The target is an HPt domain-containing protein from Bacillota.

Target sequence: MQTFKEIFEAYGADYETTMERFMGSEETYREFLDMLFDDDNLANLGEAIESGNLDMAFEAAHTLKGVAGNMGLKRLYEAVCDMVDPLRRREQRNDYDVLYESVKTEFHEVDKLRQSLKKGERI

Starting antibody Fv, numbered sequentially along each chain: VH: EVQLQESGPSLVKPSQTLSLTCSVTGDSFRSNYWNWIRKFPGNKLEYMGYIRKDGSTSYNPSLESRISITRDTSKNQYYLQLNSVTTEDTATYFCARFDLENQGFYWGQGTTLTVSS VL: QAVVTQESALTTSPGETVTLTCRSSTGAVANGYLANWVQEKPDHLFTGLIGGFLERLPGVPARFSGSLIGDKAALTITGAQTEDEAIYFCALGRPSNWVFGGGTKLTVL

Modelled complex:
């Protein structure tokens, strides 16, 4: 059975710096992680890209960037940054759907991390 | 800019159910946690619970047997019901949203509710 | 179950620096509970000031800052102004459940 730290670092996140922000509380971190998946920001980003609504797309992506950064989810953070930078400028682009797919992939990887951290709790 | 406004009766009799409405205006596109918090006489605040956009809830354990938080997305409203009230439920009731990015509360205006015979 | 304790009242003057503190009877701040700070002005005007990572919420004046001092959460007002006269609550907890302190009445003048 793996510890929270082992699971978190196997994902590629920095346990020490991230847990400093959560005052060393793995339980508090798990609650924030669950709240990330209770939000509709990923779906809202997808809908905004599909409809060409760049204001809504920026707002959803910027929120995801902030949460991912605060939670030490580096891979998700970097994928979202690739969208946030051009969306901040409201650039017209034909690759937002490709960038969005990268964000979805990394969001799914974070969900795998989340489920693994829940399983580690059983003891 | 999201704004929150509480509404409902100002007086409820003991043993009845209090019911309050929070009306949300502005951009509610982003999924946030929608909360109820109350302030008793004497400056005591109590966190009551939340409802999410998908309808799921979490309640303060001290209230779990009496509380229900619901919502109506077509009206952009969410609701508090508290059953079997006593005079100890007299308070100012606030709706509030919790923002994950800023990890803070954005408060409504509050509505005072008195439980009295 | 934890009791969150704040100073009941503090007095300061315009231009002064004042620090309000917030602690848990169980040491919750030191045990990873997050702190929020909220201002209440007359007529039930509640305004969030400091969020769970000790950062100001959007639109909050720069004179407000959040910090940790030992096992306490702290709110510092650097250069207090007369409009800062209010009741200040802290909340300690996690996103799903919070415990509020009894509030500090700050008098400015």
């Amino acid at each position: 059975m793996q510890t929270f730290k082992e699971i978190f670092e196997a994902y590629g996140a920095d346990y020490e710096t991230t847990m400093e922000r959560f005052m060393g509380s793995e339980e508090t971190y798990r609650e924030f992680l669950d709240m990330l998946f209770d939000d509709d920001n990923l779906a809202n980003l997808g809908e905004a890209i599909e409809s060409g609504n760049l204001d809504m797309a920026f707002e959803a992506a910027h929120t995801l960037k902030g949460v991912a950064g605060n939670m030490g989810l580096k891979r998700l953070y970097e994928a979202v940054c690739d969208m946030v930078d051009p969306l901040r400028r409201r650039e017209q682009r034909n690759d937002y759907d490709v960038l969005y797919e990268s964000v979805k992939t990394e969001f799914h990887e974070v969900d795998k991390l989340r489920q693994s951290l829940k399983k580690g709790e059983r003891i | 800019e999201v704004q929150l406004q509480e509404s409902g009766p100002s007086l409820v009799k003991p043993s009845q159910t209090l019911s309050l409405t929070c009306s949300v205006t502005g951009d509610s596109f982003r999924s946030n946690y929608w909360n109820w918090i109350r302030k008793f006489p004497g400056n005591k605040l109590e966190y009551m619970g939340y409802i999410r956009k998908d309808g799921s809830t979490s309640y303060n354990p001290s209230l779990e047997s009496r509380i229900s938080i619901t919502r109506d997305t077509s009206k952009n409203q969410y609701y508090l019901q508290l059953n079997s009230v006593t005079t100890e439920d007299t308070a100012t009731y606030f709706c509030a949203r919790f923002d994950l990015e800023n990890q803070g509360f954005y408060w409504g205006q509050g509505t005072t509710l008195t439980v009295s015979s | 179950q934890a009791v969150v304790t704040q100073e009941s009242a503090l007095t300061t003057s315009p231009g002064e620096t004042v620090t309000l503190t917030c602690r848990s009877s169980t040491g919750a701040v030191a045990n990873g509970y997050l702190a929020n700070w909220v201002q209440e002005k007359p007529d039930h005007l509640f305004t969030g000031l400091i969020g769970g990572f000790l950062e100001r919420l959007p639109g909050v004046p720069a004179r407000f800052s959040g910090s940790l001092i030992g096992d306490k959460a702290a709110l510092t007002i650097t250069g207090a102004q007369t409009e800062d006269e209010a009741i200040y609550f802290c909340a300690l907890g996690r996103p799903s459940n919070w415990v509020f302190g009894g509030g500090t009445k700050l008098t400015v003048l």

All structures and binding effects described here come from computation, not from experiment.

The first mutant combines heavy-chain S31→N (CDR-H1) and R52→Y (CDR-H2) with light-chain F53→T (CDR-L2), and is predicted to be damaging. Neither it nor the starting design can be placed reliably on the target, so contacts offer no explanation. The starting design remains the incumbent, the best so far and the parent of the next mutant.

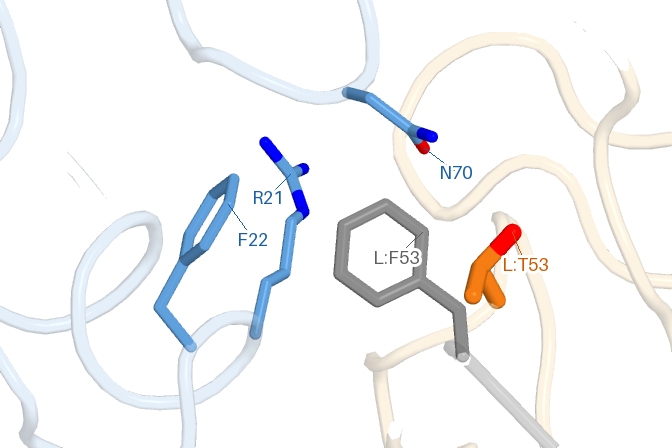
Light-chain F53→T near target R21, F22 and N70, with the old side chain gray, the new one orange and target residues blue. Here and below, any dashes link polar atoms that lie close in one sampled model; the text counts only contacts that most of the models share.

Heavy-chain S31→N and E101→Q (CDR-H3), together with light-chain F53→Y, are also predicted to be damaging. The mutations remove a negative charge and add a hydroxyl to an aromatic ring, but the binding mode stays uncertain and none can be singled out.

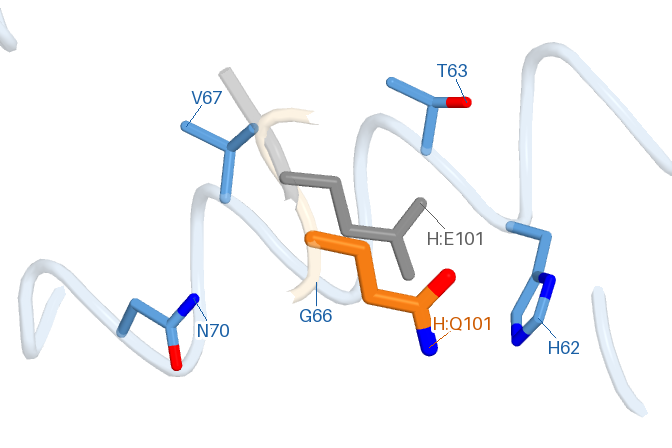
Heavy-chain E101→Q beside target T63, G66, V67 and N70.

For heavy-chain R52→W, K53→N and L100→F, the predicted effect is damaging. CDR-H2 loses two positive charges and CDR-H3 gains a ring. Lost charge could matter against an acidic target, although there is no dependable pose to support that inference.

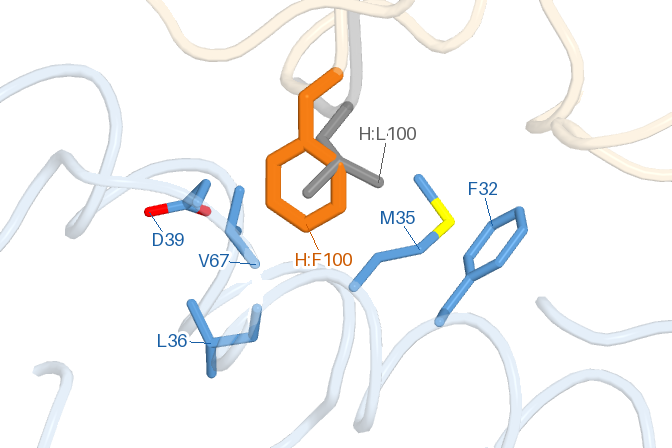
Heavy-chain L100→F beside target F32, M35, L36 and V67.

On its own, heavy-chain S31→N is predicted to be neutral and is not retained. The pose is still unresolved, but the result suggests that this polar exchange was not by itself responsible for the first two setbacks.

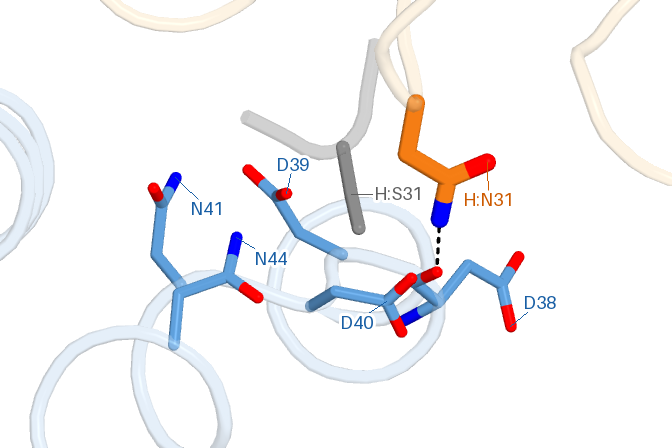
Heavy-chain S31→N near target D38, D39, D40 and N41.

Heavy-chain L100→S with light-chain G32→K (CDR-L1) and F53→N is predicted to be damaging. Two hydrophobic side chains become polar and a flexible glycine becomes a long cation. With no credible complex to inspect, their effects cannot be separated.

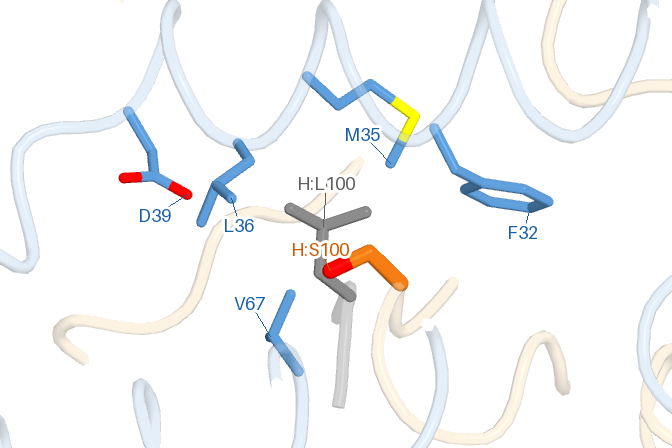
Heavy-chain L100→S beside target F32, M35, L36 and V67.

Light-chain P95→V, in CDR-L3, is predicted to be tolerated. Valine lifts the backbone constraint of proline while staying small and nonpolar, but the antibody still finds no well-defined position, and the incumbent stands.

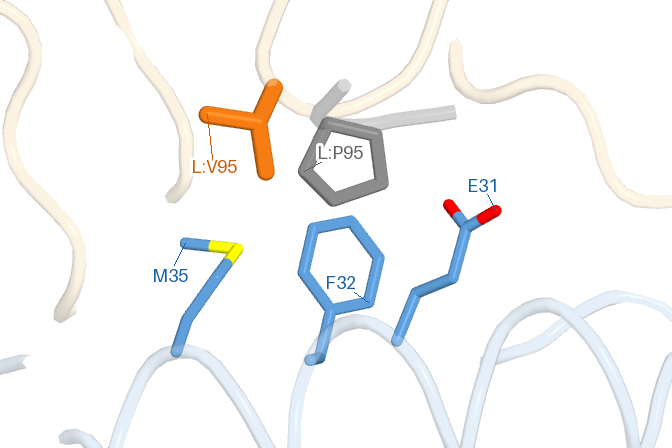
Light-chain P95→V near target E31, F32 and M35.

Pairing heavy-chain R52→F with Q103→M (CDR-H3) gives a mutant predicted to be neutral. Both positions become hydrophobic without settling the pose, and neither mutation is kept.

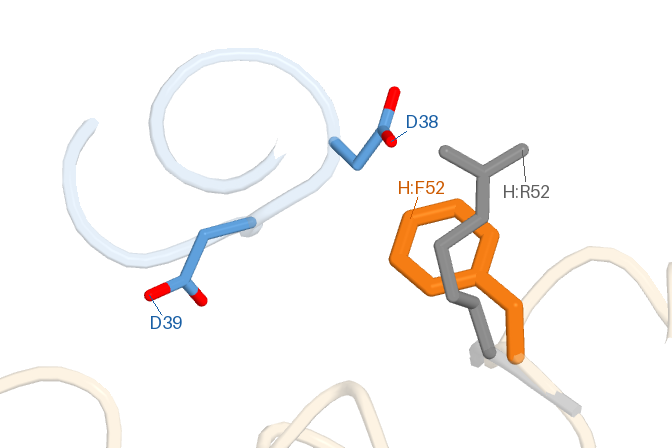
Heavy-chain R52→F near target D38 and D39.

Heavy-chain Q103→V alone is predicted to be strongly advantageous. The complex now takes a defined pose, with the valine resting against target F32, a helical residue. A short, branched, nonpolar side chain plausibly suits this aromatic surface better than a long polar amide. Hydrophobicity may not be enough, since methionine here brought no gain, albeit alongside another mutation. This mutant becomes the incumbent.

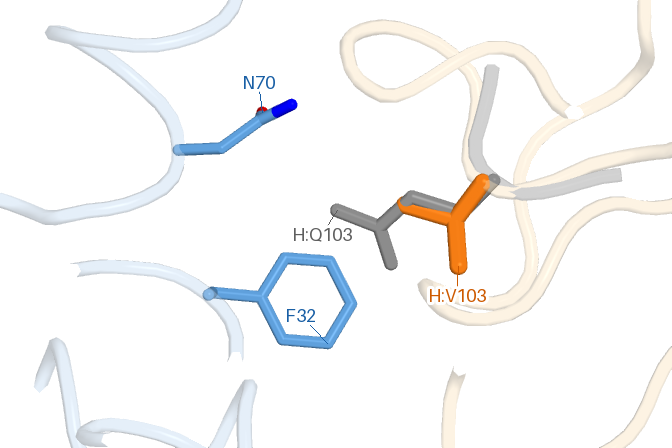
Heavy-chain Q103→V with target F32 and N70.

Heavy-chain F29→V, N32→R and R52→Y are together predicted to be severely damaging. In the incumbent, heavy-chain F29 lies against target N44 and M56, heavy-chain N32 grazes target D38 and D39, and heavy-chain R52 forms a salt bridge with target D38. The mutant loses the defined pose altogether. Removing the ion pair and shrinking a CDR-H1 aromatic are both plausible causes.

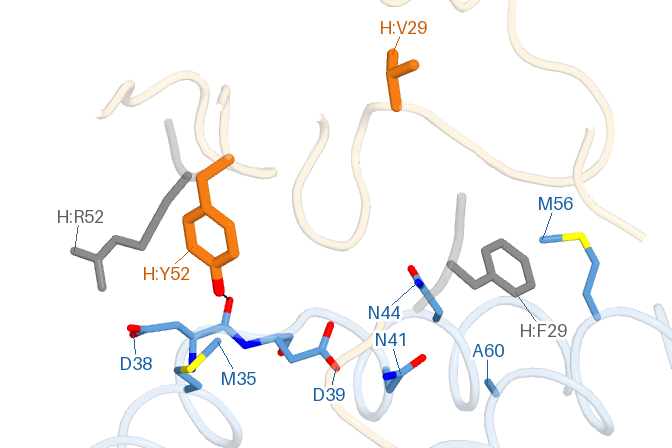
Heavy-chain R52→Y and F29→V with target D38, D39, N44 and M56.

The prediction for light-chain P95→A is that it is tolerated. Proline contacts target F32 and M35, whereas the smaller alanine keeps only M35. Elsewhere, light-chain G32 and S96 lose hydrogen bonds to target M23 and E31, respectively, and light-chain F53 leaves target F32. The contacts do not explain why these losses cost so little. The incumbent is unchanged.

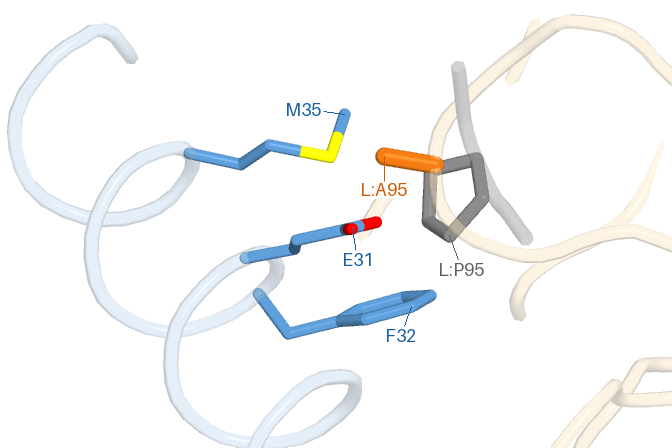
Light-chain P95→A beside target E31, F32 and M35.

Combined with heavy-chain R52→K and light-chain Y33→R (CDR-L1), light-chain P95→A is predicted to be advantageous. The lysine preserves the salt bridge to target D38, and heavy-chain N32 now settles against the same aspartate. Light-chain R33, like the tyrosine before it, only brushes target M23. The alanine makes lighter contact than proline with target F32 and M35, and light-chain S96 loses its hydrogen bond to target E31. Since the alanine alone was neutral, the gain probably involves the other mutations, perhaps through added positive charge, but the contacts give no clear cause. All three are carried forward.

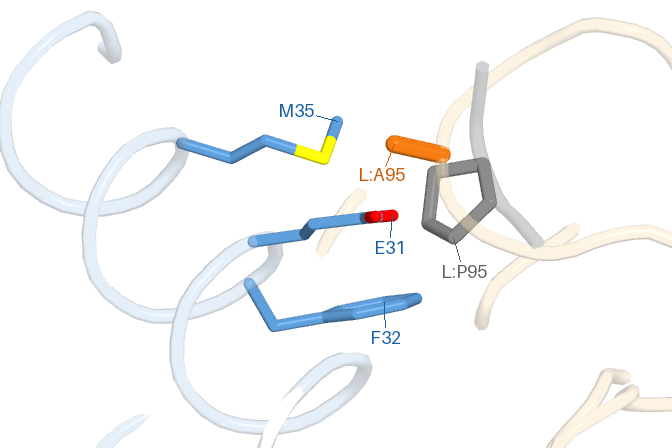
Light-chain P95→A with target E31, F32 and M35.

A severely damaging effect is predicted for heavy-chain N32→R and K52→Y with light-chain S96→Y. Heavy-chain N32 had touched target D38 and hydrogen-bonded to its backbone, while the arginine merely skims target T63. Heavy-chain Y52 trades the salt bridge for hydrogen bonds to the backbone of target D38, D39 and D40. Light-chain Y96 just reaches target E31, where the serine had no stable contact. The new hydrogen bonds apparently cannot compensate for losing the ion pair and the close fit of asparagine.

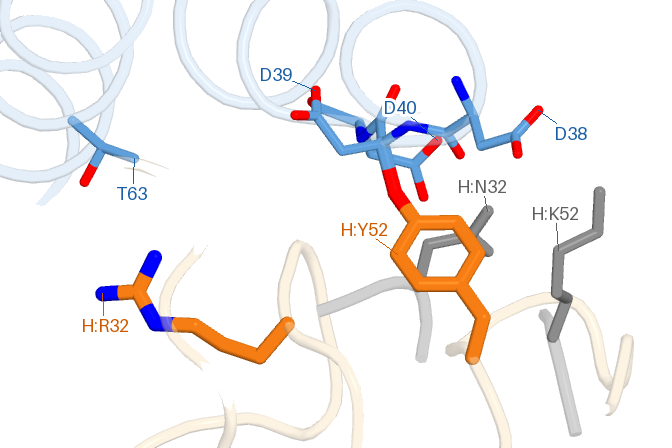
Heavy-chain K52→Y and N32→R with target D38, D39, D40 and T63.

Heavy-chain Y33→R (CDR-H1) with light-chain R94→N (CDR-L3) is predicted to be advantageous. The tyrosine had lain against target M35 and hydrogen-bonded to target D38. Its replacement keeps the M35 contact and forms a salt bridge with target E31. Light-chain position 94 meanwhile gives up salt bridges to target E27 and E31, so the task of pairing with E31 passes to the heavy chain. Heavy-chain N32 gains a backbone hydrogen bond to target D39 and light-chain S96 regains its bond to target E31, although light-chain G32 and L34 lose contacts with target T28 and M23, respectively. Arginine may suit heavy-chain position 33 because its aliphatic stem can cover methionine while its tip meets glutamate. Neither mutation is tested alone, and the pair defines the new incumbent.

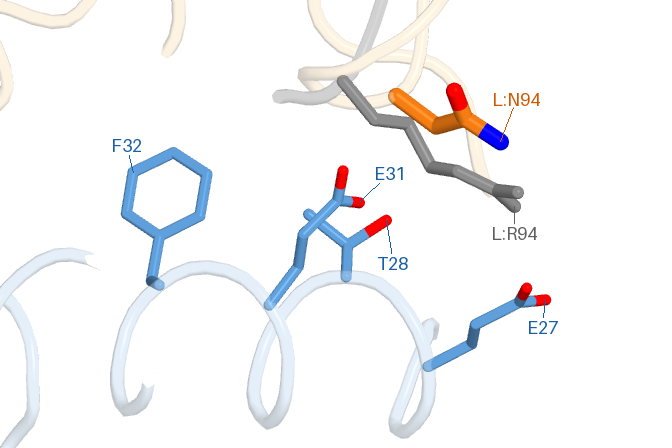
Light-chain R94→N beside target E27, T28 and E31.

Heavy-chain K52→Y and E101→H, with the light-chain reversion N94→R, are predicted to be damaging. The tyrosine touches target D38 but cannot form a salt bridge. The histidine keeps the glutamate's contact with target G66 and its backbone hydrogen bond to target N70. Light-chain R94 recovers its ion pairs with target E27 and E31, while heavy-chain R33 and light-chain S96 lose their bonds to E31. This suggests that the two arginines compete for one carboxylate, though the lost D38 pairing could equally account for the result.

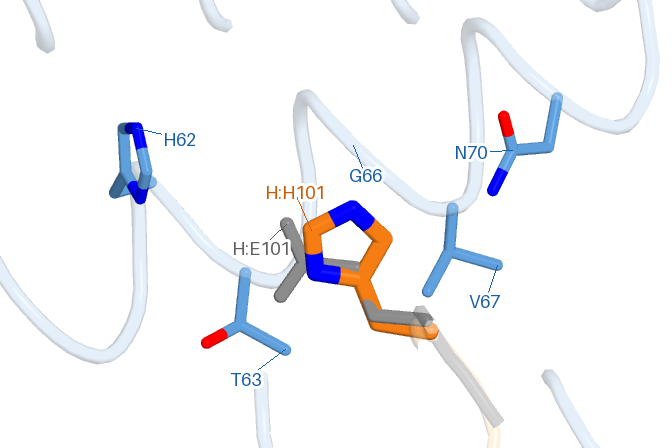
Heavy-chain E101→H beside target T63, G66, V67 and N70.

The mutant carrying heavy-chain L100→F and light-chain N31→S and R33→I is predicted to be damaging. Phenylalanine keeps the leucine's contacts with target F32, M35, L36 and V67 and extends to target D39. Both light-chain positions remain marginal neighbours of target M23. Heavy-chain R33 loses its salt bridge to target E31, and heavy-chain N32 shifts its hydrogen bonding from target D39 to D38. The larger ring may disturb the fit, or the lost light-chain charge may matter.

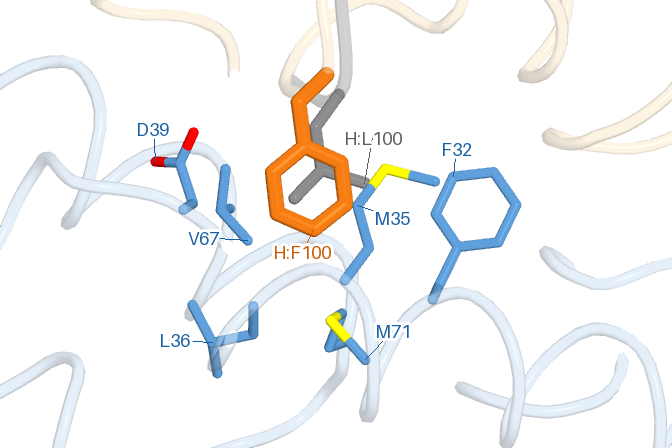
Heavy-chain L100→F among target F32, M35, L36, D39 and V67.

Heavy-chain Y50→I, in CDR-H2, is predicted to be tolerated but is not adopted. The tyrosine only grazes target E31, and isoleucine makes no lasting contact. Heavy-chain R33 switches its salt bridge from target E31 to D39, heavy-chain N32 loses its hold on target D38 and D39, and heavy-chain K53 gains a backbone hydrogen bond to D38. The acidic surface appears to offer alternative partners of similar value.

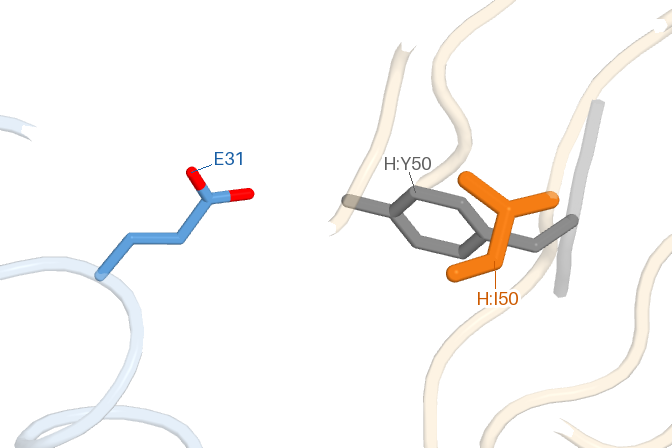
Heavy-chain Y50→I near target E31.

Heavy-chain R30→L and K53→H with light-chain A95→F are predicted to be severely damaging. The pose shifts. The leucine meets target N44 and M56, where arginine had only skirted target D39, N41 and T63, and the phenylalanine adds target M35 to the alanine's contacts with E31 and F32. The mostly uncharged histidine loses the lysine's salt bridge to target D40, and heavy-chain D54 comes close to that same aspartate. Heavy-chain R33 also loses its ion pair with target E31. Poorer charge complementarity probably outweighs the added nonpolar contact and some new hydrogen bonds.

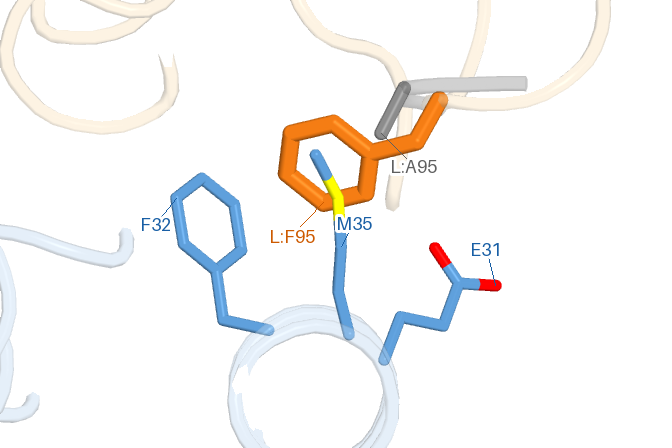
Light-chain A95→F with target E31, F32 and M35, the old binder superimposed on the new pose.

The best design overall carries heavy-chain Y33→R, R52→K and Q103→V and light-chain Y33→R, R94→N and P95→A. It is predicted to be strongly advantageous relative to the start, with a confidently modelled interface.

Final sequence: VH: EVQLQESGPSLVKPSQTLSLTCSVTGDSFRSNRWNWIRKFPGNKLEYMGYIKKDGSTSYNPSLESRISITRDTSKNQYYLQLNSVTTEDTATYFCARFDLENVGFYWGQGTTLTVSS VL: QAVVTQESALTTSPGETVTLTCRSSTGAVANGRLANWVQEKPDHLFTGLIGGFLERLPGVPARFSGSLIGDKAALTITGAQTEDEAIYFCALGNASNWVFGGGTKLTVL

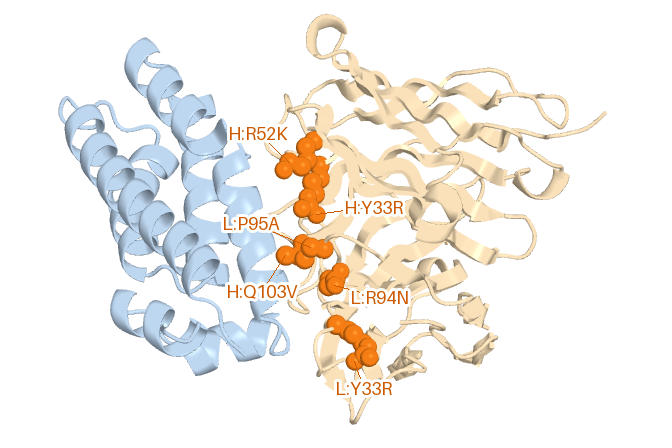
The final complex, with the target pale blue, the binder pale orange and side chains that differ from the start as orange spheres.

The predictions favor a binder that covers the hydrophobic helical patch of target F32, M35, L36 and V67 and pairs positive charges with the acids around it. Heavy-chain V103 and L100 supply compact aliphatic side chains, supported by heavy-chain F98 and light-chain L34, F53 and a small residue at 95. The valine is the only mutation with an isolated predicted benefit. Heavy-chain R33, K52 and K53 pair with target E31, D38 and D40, respectively, while heavy-chain N32 fits closely against target D38 and D39. At the rim, light-chain G32 hydrogen-bonds to the backbone of target M23, light-chain S96 to target E31, and the backbone of heavy-chain E101 to target N70.

The predictions disfavor tyrosine at heavy-chain 52, arginine at heavy-chain 32, loss of the charge at heavy-chain 53, and replacement of heavy-chain L100 or light-chain F53. Each of these appears only in combination with other mutations, so the individual warnings are inferences.